The binder covers a surface of the target, a nucleotidyltransferase domain-containing protein from Anaerovorax odorimutans, made up of one face of a helix, the loop that follows it and an adjoining strand. Exposed leucines lie there among mostly acidic side chains. All structures and binding effects described here are model predictions, and experiments might show something different.

Target sequence: MCSKDTLDAILKRVCERAKSEFGSQLNSVILYGSYAREDYDDESDIDVMVIVDLPASKVKEFNRAFSDFSLELDLQYDIVVSLLLQDKATFERWKGSSPFFKNVIKEGVEFVA

Starting binder sequence: SIYFLLLAIKREIRKLKEPYRKSALLILKAVLDADSEEALKLFLELVKEMVKSGNISDEEFKEKVKEMKEELSKYSPAILEVPNQ

The predicted pose of the binder on its target:
Amino acid sequence: MCSKDTLDAILKRVCERAKSEFGSQLNSVILYGSYAREDYDDESDIDVMVIVDLPASKVKEFNRAFSDFSLELDLQYDIVVSLLLQDKATFERWKGSSPFFKNVIKEGVEFVA
Amino acid sequence: SIYFLLLAIKREIRKLKEPYRKSALLILKAVLDADSEEALKLFLELVKEMVKSGNISDEEFKEKVKEMKEELSKYSPAILEVPNQ
């Protein structure tokens, strides 16, 4: 069960956490998947991509911290938050050819930090 | 990857009823802190077994949680200290 107010609260928390961690290197926060398409159901994850202007190897160093953070959101809001950190260079390189990235661009709702 | 493994675990945990779902999420947080893909894989198997157990008493569930923590504790003794709520 996830209301629009709860979705907005979760997205605010993600944007605040990403801004706190990455500062000016934060490129964007994108809601995608069924919540972005507005065709979600009771079993749907909230899908969020955080795009960061850092090398892929540096972005991977934050995977643990953001996995911990997403789990705190899951506990607080009783929902599954699927939080994916993505380096900007890889996103830009593949956004025109990867079916996944193309769908994120097509359906995503962008939140600028 | 750890990302898909974590999602698989979260999705299995949602199949549990409260209060067991919250207990399992707290254990997951401790398992994630162990920084071990092997621990996460074992935890997924144990949660799947717990989901399959289905209609068990609260006392039986508490015993299964205790056994789960004991099996996982080789990856981090901190897992034994996770509260049941």

The 85-residue minibinder meets this surface with its first two helices. The first runs toward target Val80 and Ser82, while the second follows the target helix from Arg64 to Leu75. Each mutant is made from the best design so far, called the reference, and compared with it. All changes are in the binder.

The first mutant, p.Lys17Pro with p.Leu44Phe, is predicted to bind better and becomes the reference. Neither position, in the loop after the first helix and in the third helix respectively, touches the target steadily before or after. Proline might stiffen the loop, but the contacts do not explain the gain.

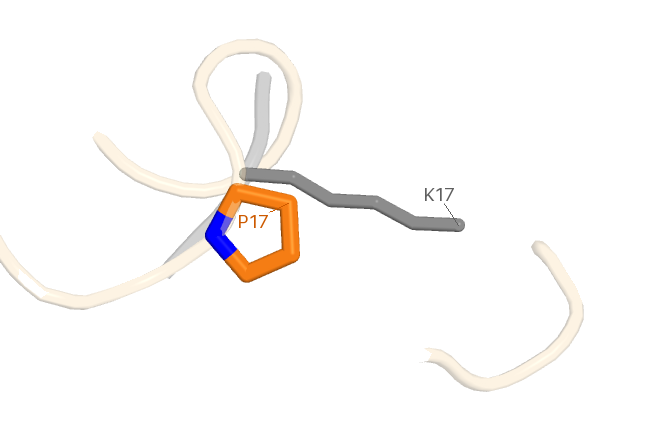
Close-up of p.Lys17Pro, with the old side chain in gray and the new in orange; target residues, blue in these views, are too distant to appear. Each close-up shows one of several predicted models, with close polar atoms joined by dashes; only those that persist from model to model count as bonds in the text.

Combining p.Tyr3Asn and p.Lys29Leu is predicted to be neutral, so the reference stands. In the first helix, Asn3 gives up the tyrosine's hydrogen bond to target Ser82 and its contact with Leu84. In the second, Leu29 loses a salt bridge to target Glu72 but rests against Asp68 and Leu71. The lost interactions may be dispensable, or offset by the new packing.

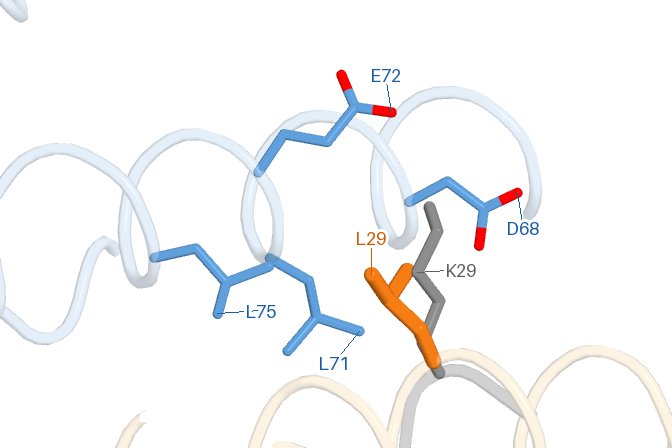
The p.Lys29Leu change beside target Asp68, Leu71, Glu72 and Leu75.

With p.Arg21Phe, p.Leu32Asp and p.Asp33Leu, all in the second helix, the design is a poorer predicted binder and is dropped. Phe21 trades a salt bridge to target Asp78 for packing against Asp78 and Ile79. Asp32 pairs with target Arg64, as Asp33 did, but gives up the leucine's packing and sits near the like charge of Asp68. Leu33 makes no lasting contact. Either exchange could be responsible.

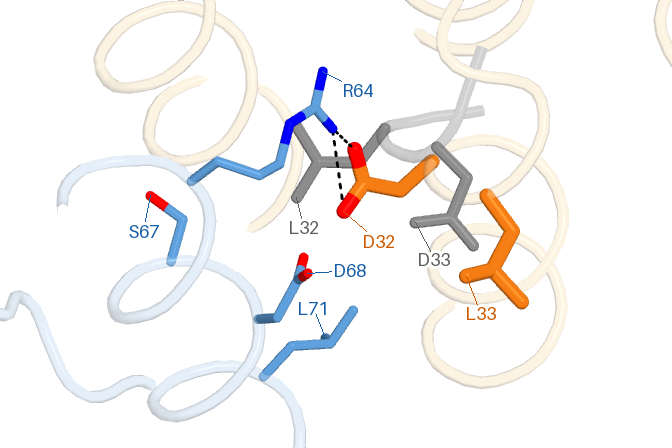
The p.Leu32Asp and p.Asp33Leu changes with target Arg64, Ser67, Asp68 and Leu71.

The pair p.Asp33Gly and p.Asp35Gly is predicted to stabilize the complex and is carried forward. Asp33 forms a salt bridge with target Arg64 but also lies near Asp68, and glycine removes both interactions. Loop position 35 only grazes Arg64 in either form. Binder Lys29 gains a salt bridge to target Asp68, while binder Arg21 loses its own to Asp78. Relief of repulsion plausibly outweighs the losses.

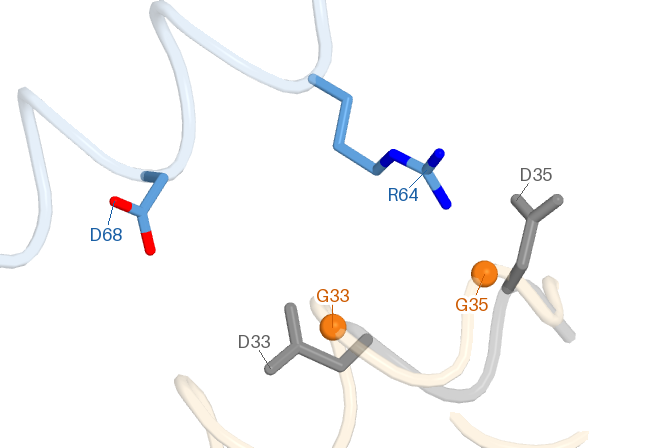
The p.Asp33Gly and p.Asp35Gly changes near target Arg64 and Asp68.

Together, p.Glu18His, p.Lys22Gly and p.Lys29Arg leave predicted binding about the same and are not retained. His18 removes a negative charge near target Asp78, and position 22 remains marginal to target Leu75. Arg29 preserves the salt bridges to target Asp68 and Glu72 and adds packing, which suggests that either basic side chain can serve here.

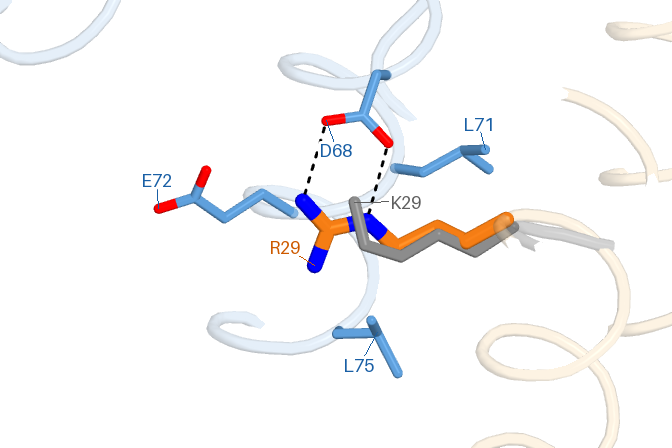
The p.Lys29Arg change facing target Asp68, Leu71, Glu72 and Leu75.

The mutant carrying p.Arg11Thr and p.Leu32Glu is predicted to bind far worse. It cannot be placed reliably on the target, so its contacts are unknown. In the reference, Arg11 pairs with target Asp45, and Leu32 lies against Arg64, Ser67, Asp68 and Leu71. Threonine cannot form that salt bridge, and glutamate would probably bring negative charge back toward Asp68.

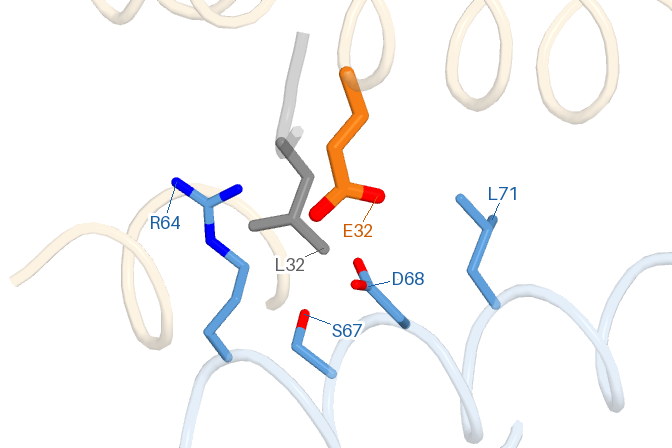
The p.Leu32Glu change with target Arg64, Ser67, Asp68 and Leu71.

On its own, p.Leu32Ile is predicted to be strongly deleterious. Isoleucine keeps only Leu71 among the leucine's target partners, and binder Lys10 no longer lies against target Asp74. Since the two isomers are similarly hydrophobic, shape is the likely cause: branching next to the backbone may fit poorly between the helices.

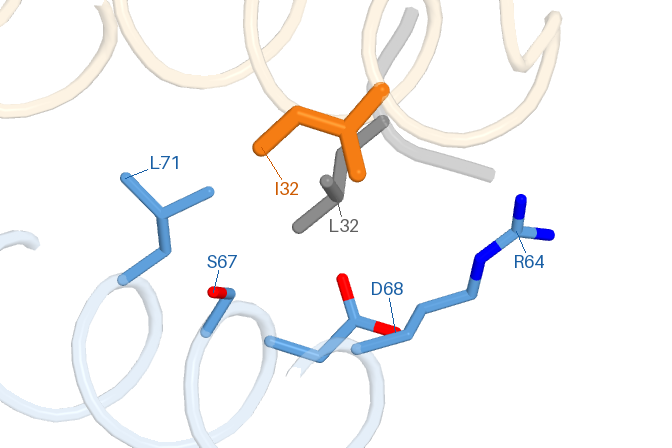
The p.Leu32Ile change with target Arg64, Ser67, Asp68 and Leu71.

Introducing p.Glu18Gln, p.Lys29Glu and p.Gly35Gln gives a much poorer predicted binder, with no dependable binding geometry. The charge reversal is the chief suspect, because Lys29 pairs with target Asp68 and Glu72, both of which would repel glutamate. The glutamines replace peripheral residues, although their share is not isolated.

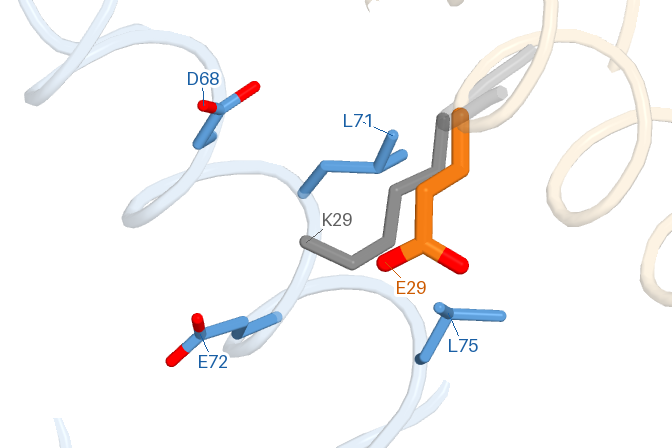
The p.Lys29Glu change beside target Asp68, Leu71, Glu72 and Leu75.

The changes p.Leu7Phe and p.Lys29His are predicted to destabilize the complex severely, and the binder's position is again uncertain. A ring may crowd the place where Leu7 meets target Ser82. Histidine, shorter than lysine and mostly uncharged, is unlikely to sustain the salt bridges to target Asp68 and Glu72.

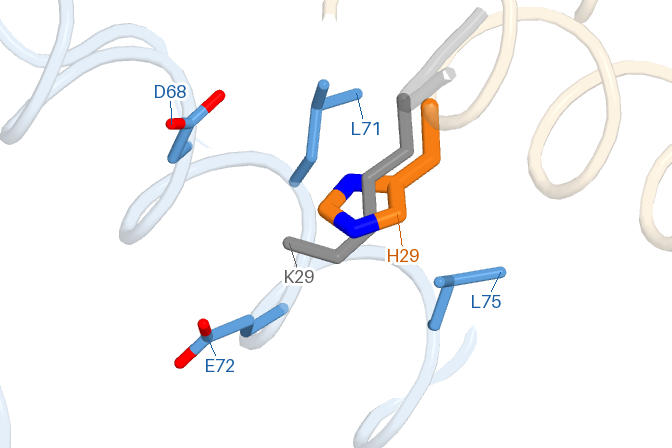
The p.Lys29His change beside target Asp68, Leu71, Glu72 and Leu75.

When p.Tyr3Glu, p.Lys29Phe and p.Glu81Lys are combined, the design is predicted to bind much worse. Glu3 leaves the target strand at Ser82 to Leu84 and hydrogen-bonds to Asn63. Phe29 lies against target Leu71 and Glu72 without the lysine's salt bridges, and binder Leu32 loses contact with Asp68. Binder position 81 stays off the interface. The cost cannot be assigned to one change.

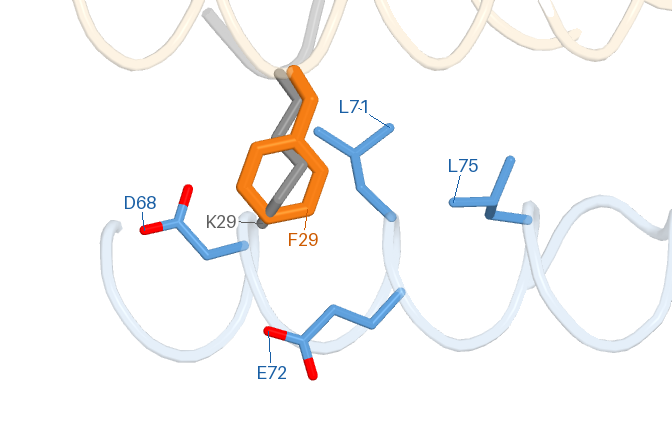
The p.Lys29Phe change beside target Asp68, Leu71, Glu72 and Leu75.

Pairing p.Glu18Ile with p.Leu32Ala is predicted to be highly deleterious. Ile18 removes the like charge near target Asp78, but Ala32 merely brushes Arg64 and leaves the leucine's site largely empty. Binder Leu6, Lys10 and Lys29 also lose interactions with the target helix, suggesting that the small side chain lets the interface shift.

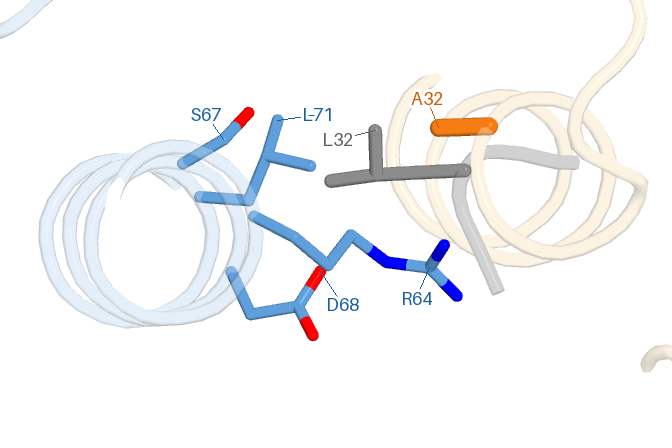
The p.Leu32Ala change with target Arg64, Ser67, Asp68 and Leu71.

The single change p.Leu32Asn is predicted to be beneficial and defines the new reference. Asparagine keeps contact with target Leu71 and hydrogen-bonds to Ser67. Binder Leu25 gains contact with target Asp74, while binder Leu6 loses contact with Ser67. Asparagine branches at the same carbon as leucine, so it probably offers a similar shape with an uncharged polar tip suited to this partly polar site.

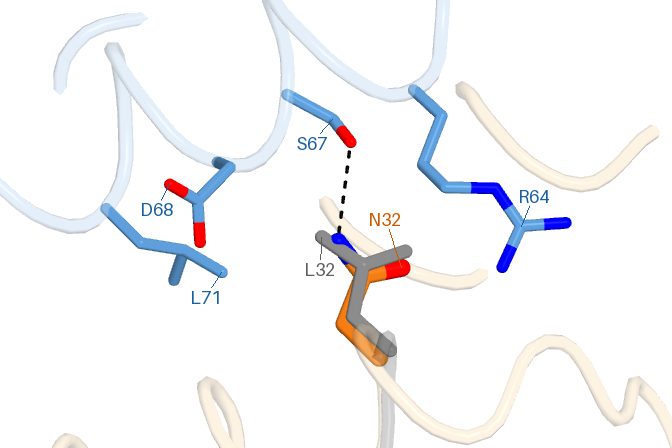
The p.Leu32Asn change with target Arg64, Ser67, Asp68 and Leu71.

Applying p.Leu26Tyr and p.Asn32Ile produces a far poorer predicted binder. Tyr26 touches target Leu75 as the leucine does, whereas Ile32 keeps Leu71 but cannot hydrogen-bond to Ser67. Given the earlier result for isoleucine alone, position 32 is the likelier source.

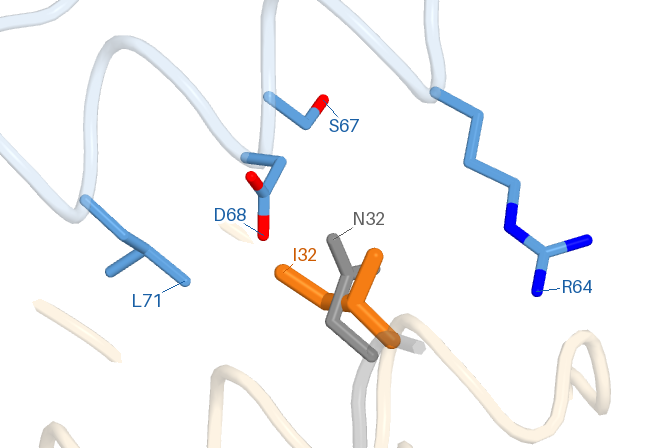
The p.Asn32Ile change with target Arg64, Ser67, Asp68 and Leu71.

The combination of p.Tyr3Met and p.Lys29Thr is predicted to destabilize the complex greatly. Met3 loses the hydrogen bond to target Ser82 and only skims Asn63 and Leu83. Thr29 forfeits the salt bridges to target Asp68 and Glu72 and hardly reaches the surface. Binder Asn32 gains a hydrogen bond to target Asp68 but leaves Leu71. Unlike the leucine tried earlier, threonine seems to offer little packing in return for the lost charge.

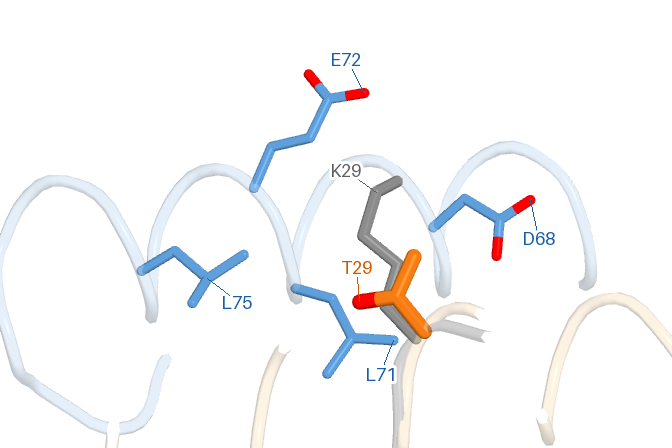
The p.Lys29Thr change beside target Asp68, Leu71, Glu72 and Leu75.

With p.Tyr3Glu and p.Arg14Phe, the design is a better predicted binder, and both are kept. Glu3 again exchanges target Ser82 and Leu84 for a hydrogen bond to Asn63. Phe14 gives up the arginine's polar bonds to target Asp78 and spreads over Asp78, Ile79 and Val80, while binder Arg21 regains its salt bridge to Asp78. The ring may cover the hydrophobic loop residues while a neighbour takes over the charge pairing, although neither change is tested alone.

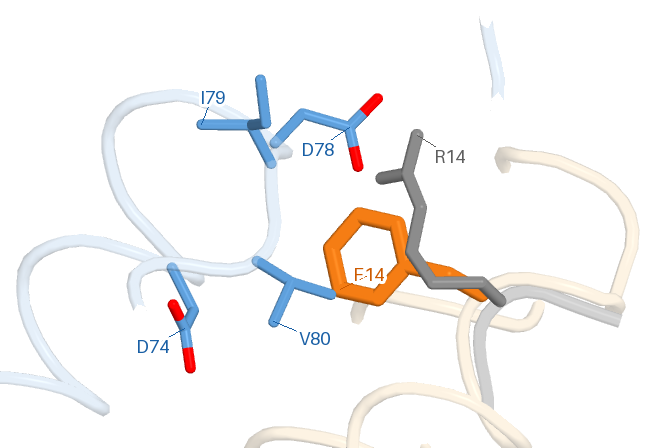
The p.Arg14Phe change with target Asp74, Asp78, Ile79 and Val80.

The set p.Ile9Thr, p.Pro19Lys and p.Ala24Leu is predicted to bind better and becomes the reference. None of these positions in the first two helices contacts the target steadily, before or after. Elsewhere, binder Lys29 settles against target Asp68, and binder Asn32 hydrogen-bonds to the backbone of Arg64. The effect is presumably indirect, perhaps through the arrangement of the helices.

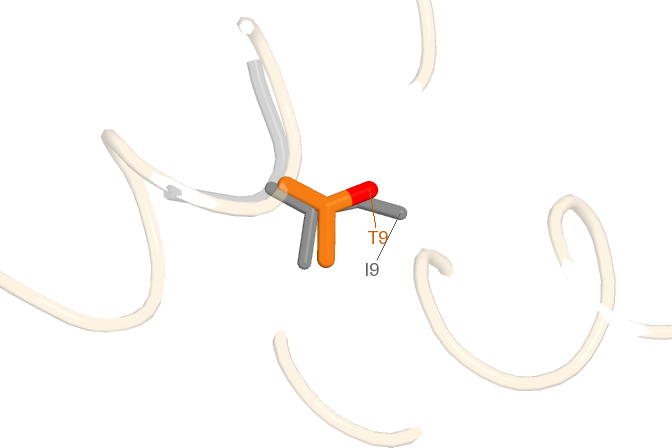
The p.Ile9Thr change, with no target residue near enough to be drawn.

The first-helix changes p.Lys10Gly and p.Phe14Val are predicted to be severely deleterious, and no trustworthy complex emerges. In the reference, Lys10 hydrogen-bonds to target Ser70 and the Val81 backbone, pairs with Asp74 and lies along Leu71 and Val80. Glycine can supply none of this, and valine would probably cover less of the target loop than Phe14.

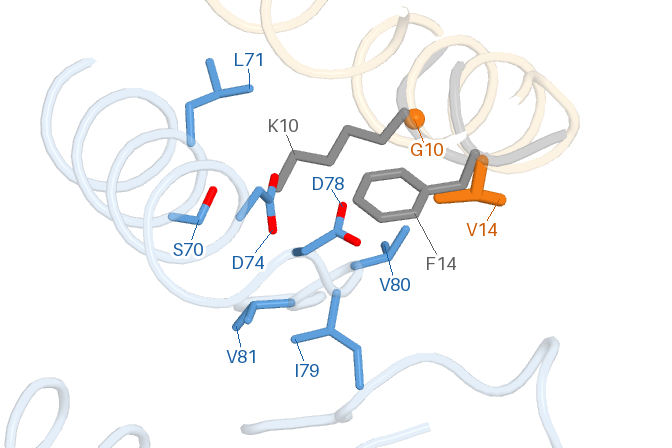
The p.Lys10Gly and p.Phe14Val changes, laid onto the reference pose, with target Ser70, Leu71, Asp74 and Asp78 to Val81.

A mutant with p.Leu6Tyr and p.Leu25Pro is predicted to bind far worse. Tyr6 adds a hydrogen bond to the backbone of target Ser67, and Pro25 touches Leu71 and Leu75 where the leucine touches Asp74 and Leu75. Binder Phe14 shifts toward the target helix and leaves Ile79, while binder Lys10 loses Val80 and binder Leu26 loses Leu75. A proline within the second helix may well distort it, though the larger tyrosine could contribute.

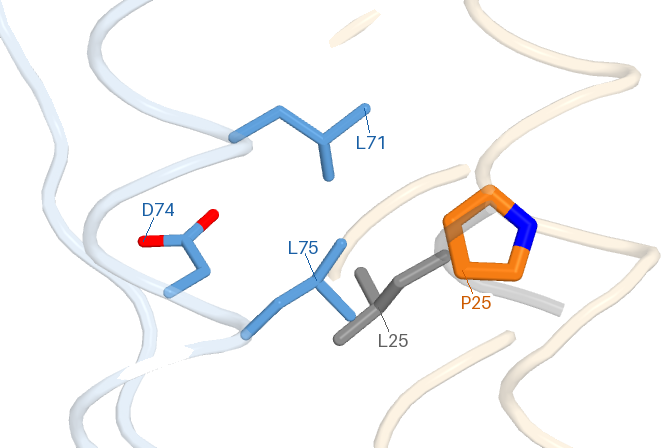
The p.Leu25Pro change with target Leu71, Asp74 and Leu75.

By itself, p.Glu18Lys is predicted to be neutral and is not adopted. It replaces a like-charge approach to target Asp78 with a salt bridge, yet brings no clear gain. Binder Arg21 already pairs with that aspartate in the reference, so another partner may add little.

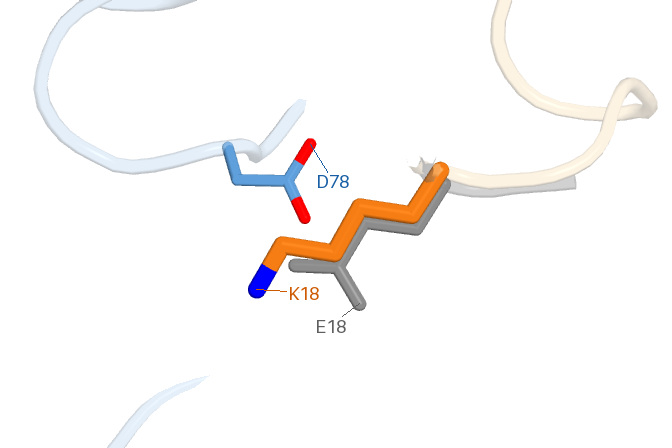
The p.Glu18Lys change next to target Asp78.

The best design overall is therefore the reference formed by adding p.Ile9Thr, p.Pro19Lys and p.Ala24Leu. It also carries p.Tyr3Glu, p.Arg14Phe, p.Lys17Pro, p.Leu32Asn, p.Asp33Gly, p.Asp35Gly and p.Leu44Phe. It is predicted to bind far better than the starting design, with a confidently modelled interface.

Final binder sequence: SIEFLLLATKREIFKLPEKYRKSLLLILKAVNGAGSEEALKLFFELVKEMVKSGNISDEEFKEKVKEMKEELSKYSPAILEVPNQ

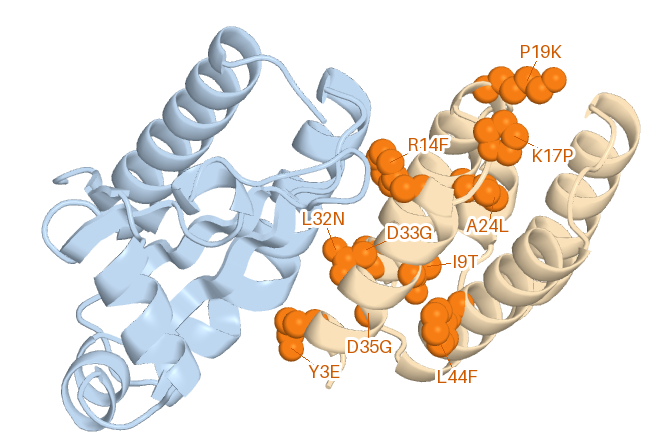
The final complex, with the target in pale blue, the binder in pale orange and side chains that differ from the start as orange spheres.

Against this target, the predictions favor long basic side chains facing the acidic residues: binder Lys10 at target Asp74, Arg11 at Asp45, Arg21 at Asp78, and lysine or arginine at position 29 for Asp68 and Glu72. They favor hydrophobic cover alongside, with binder Phe14 over target Ile79 and Val80, Leu25, Leu26 and Leu28 around Leu71 and Leu75, and Leu7 against Ser82. Binder Glu3 reaches target Asn63 at the edge. Much of this rests on contacts and combined changes; the most direct evidence concerns binder position 32, where asparagine is preferred to leucine and isoleucine is strongly disfavored. The predictions also argue against acidic side chains near target Asp68, alanine at binder position 32, small replacements at positions 10 and 14, and proline in the middle of the second helix.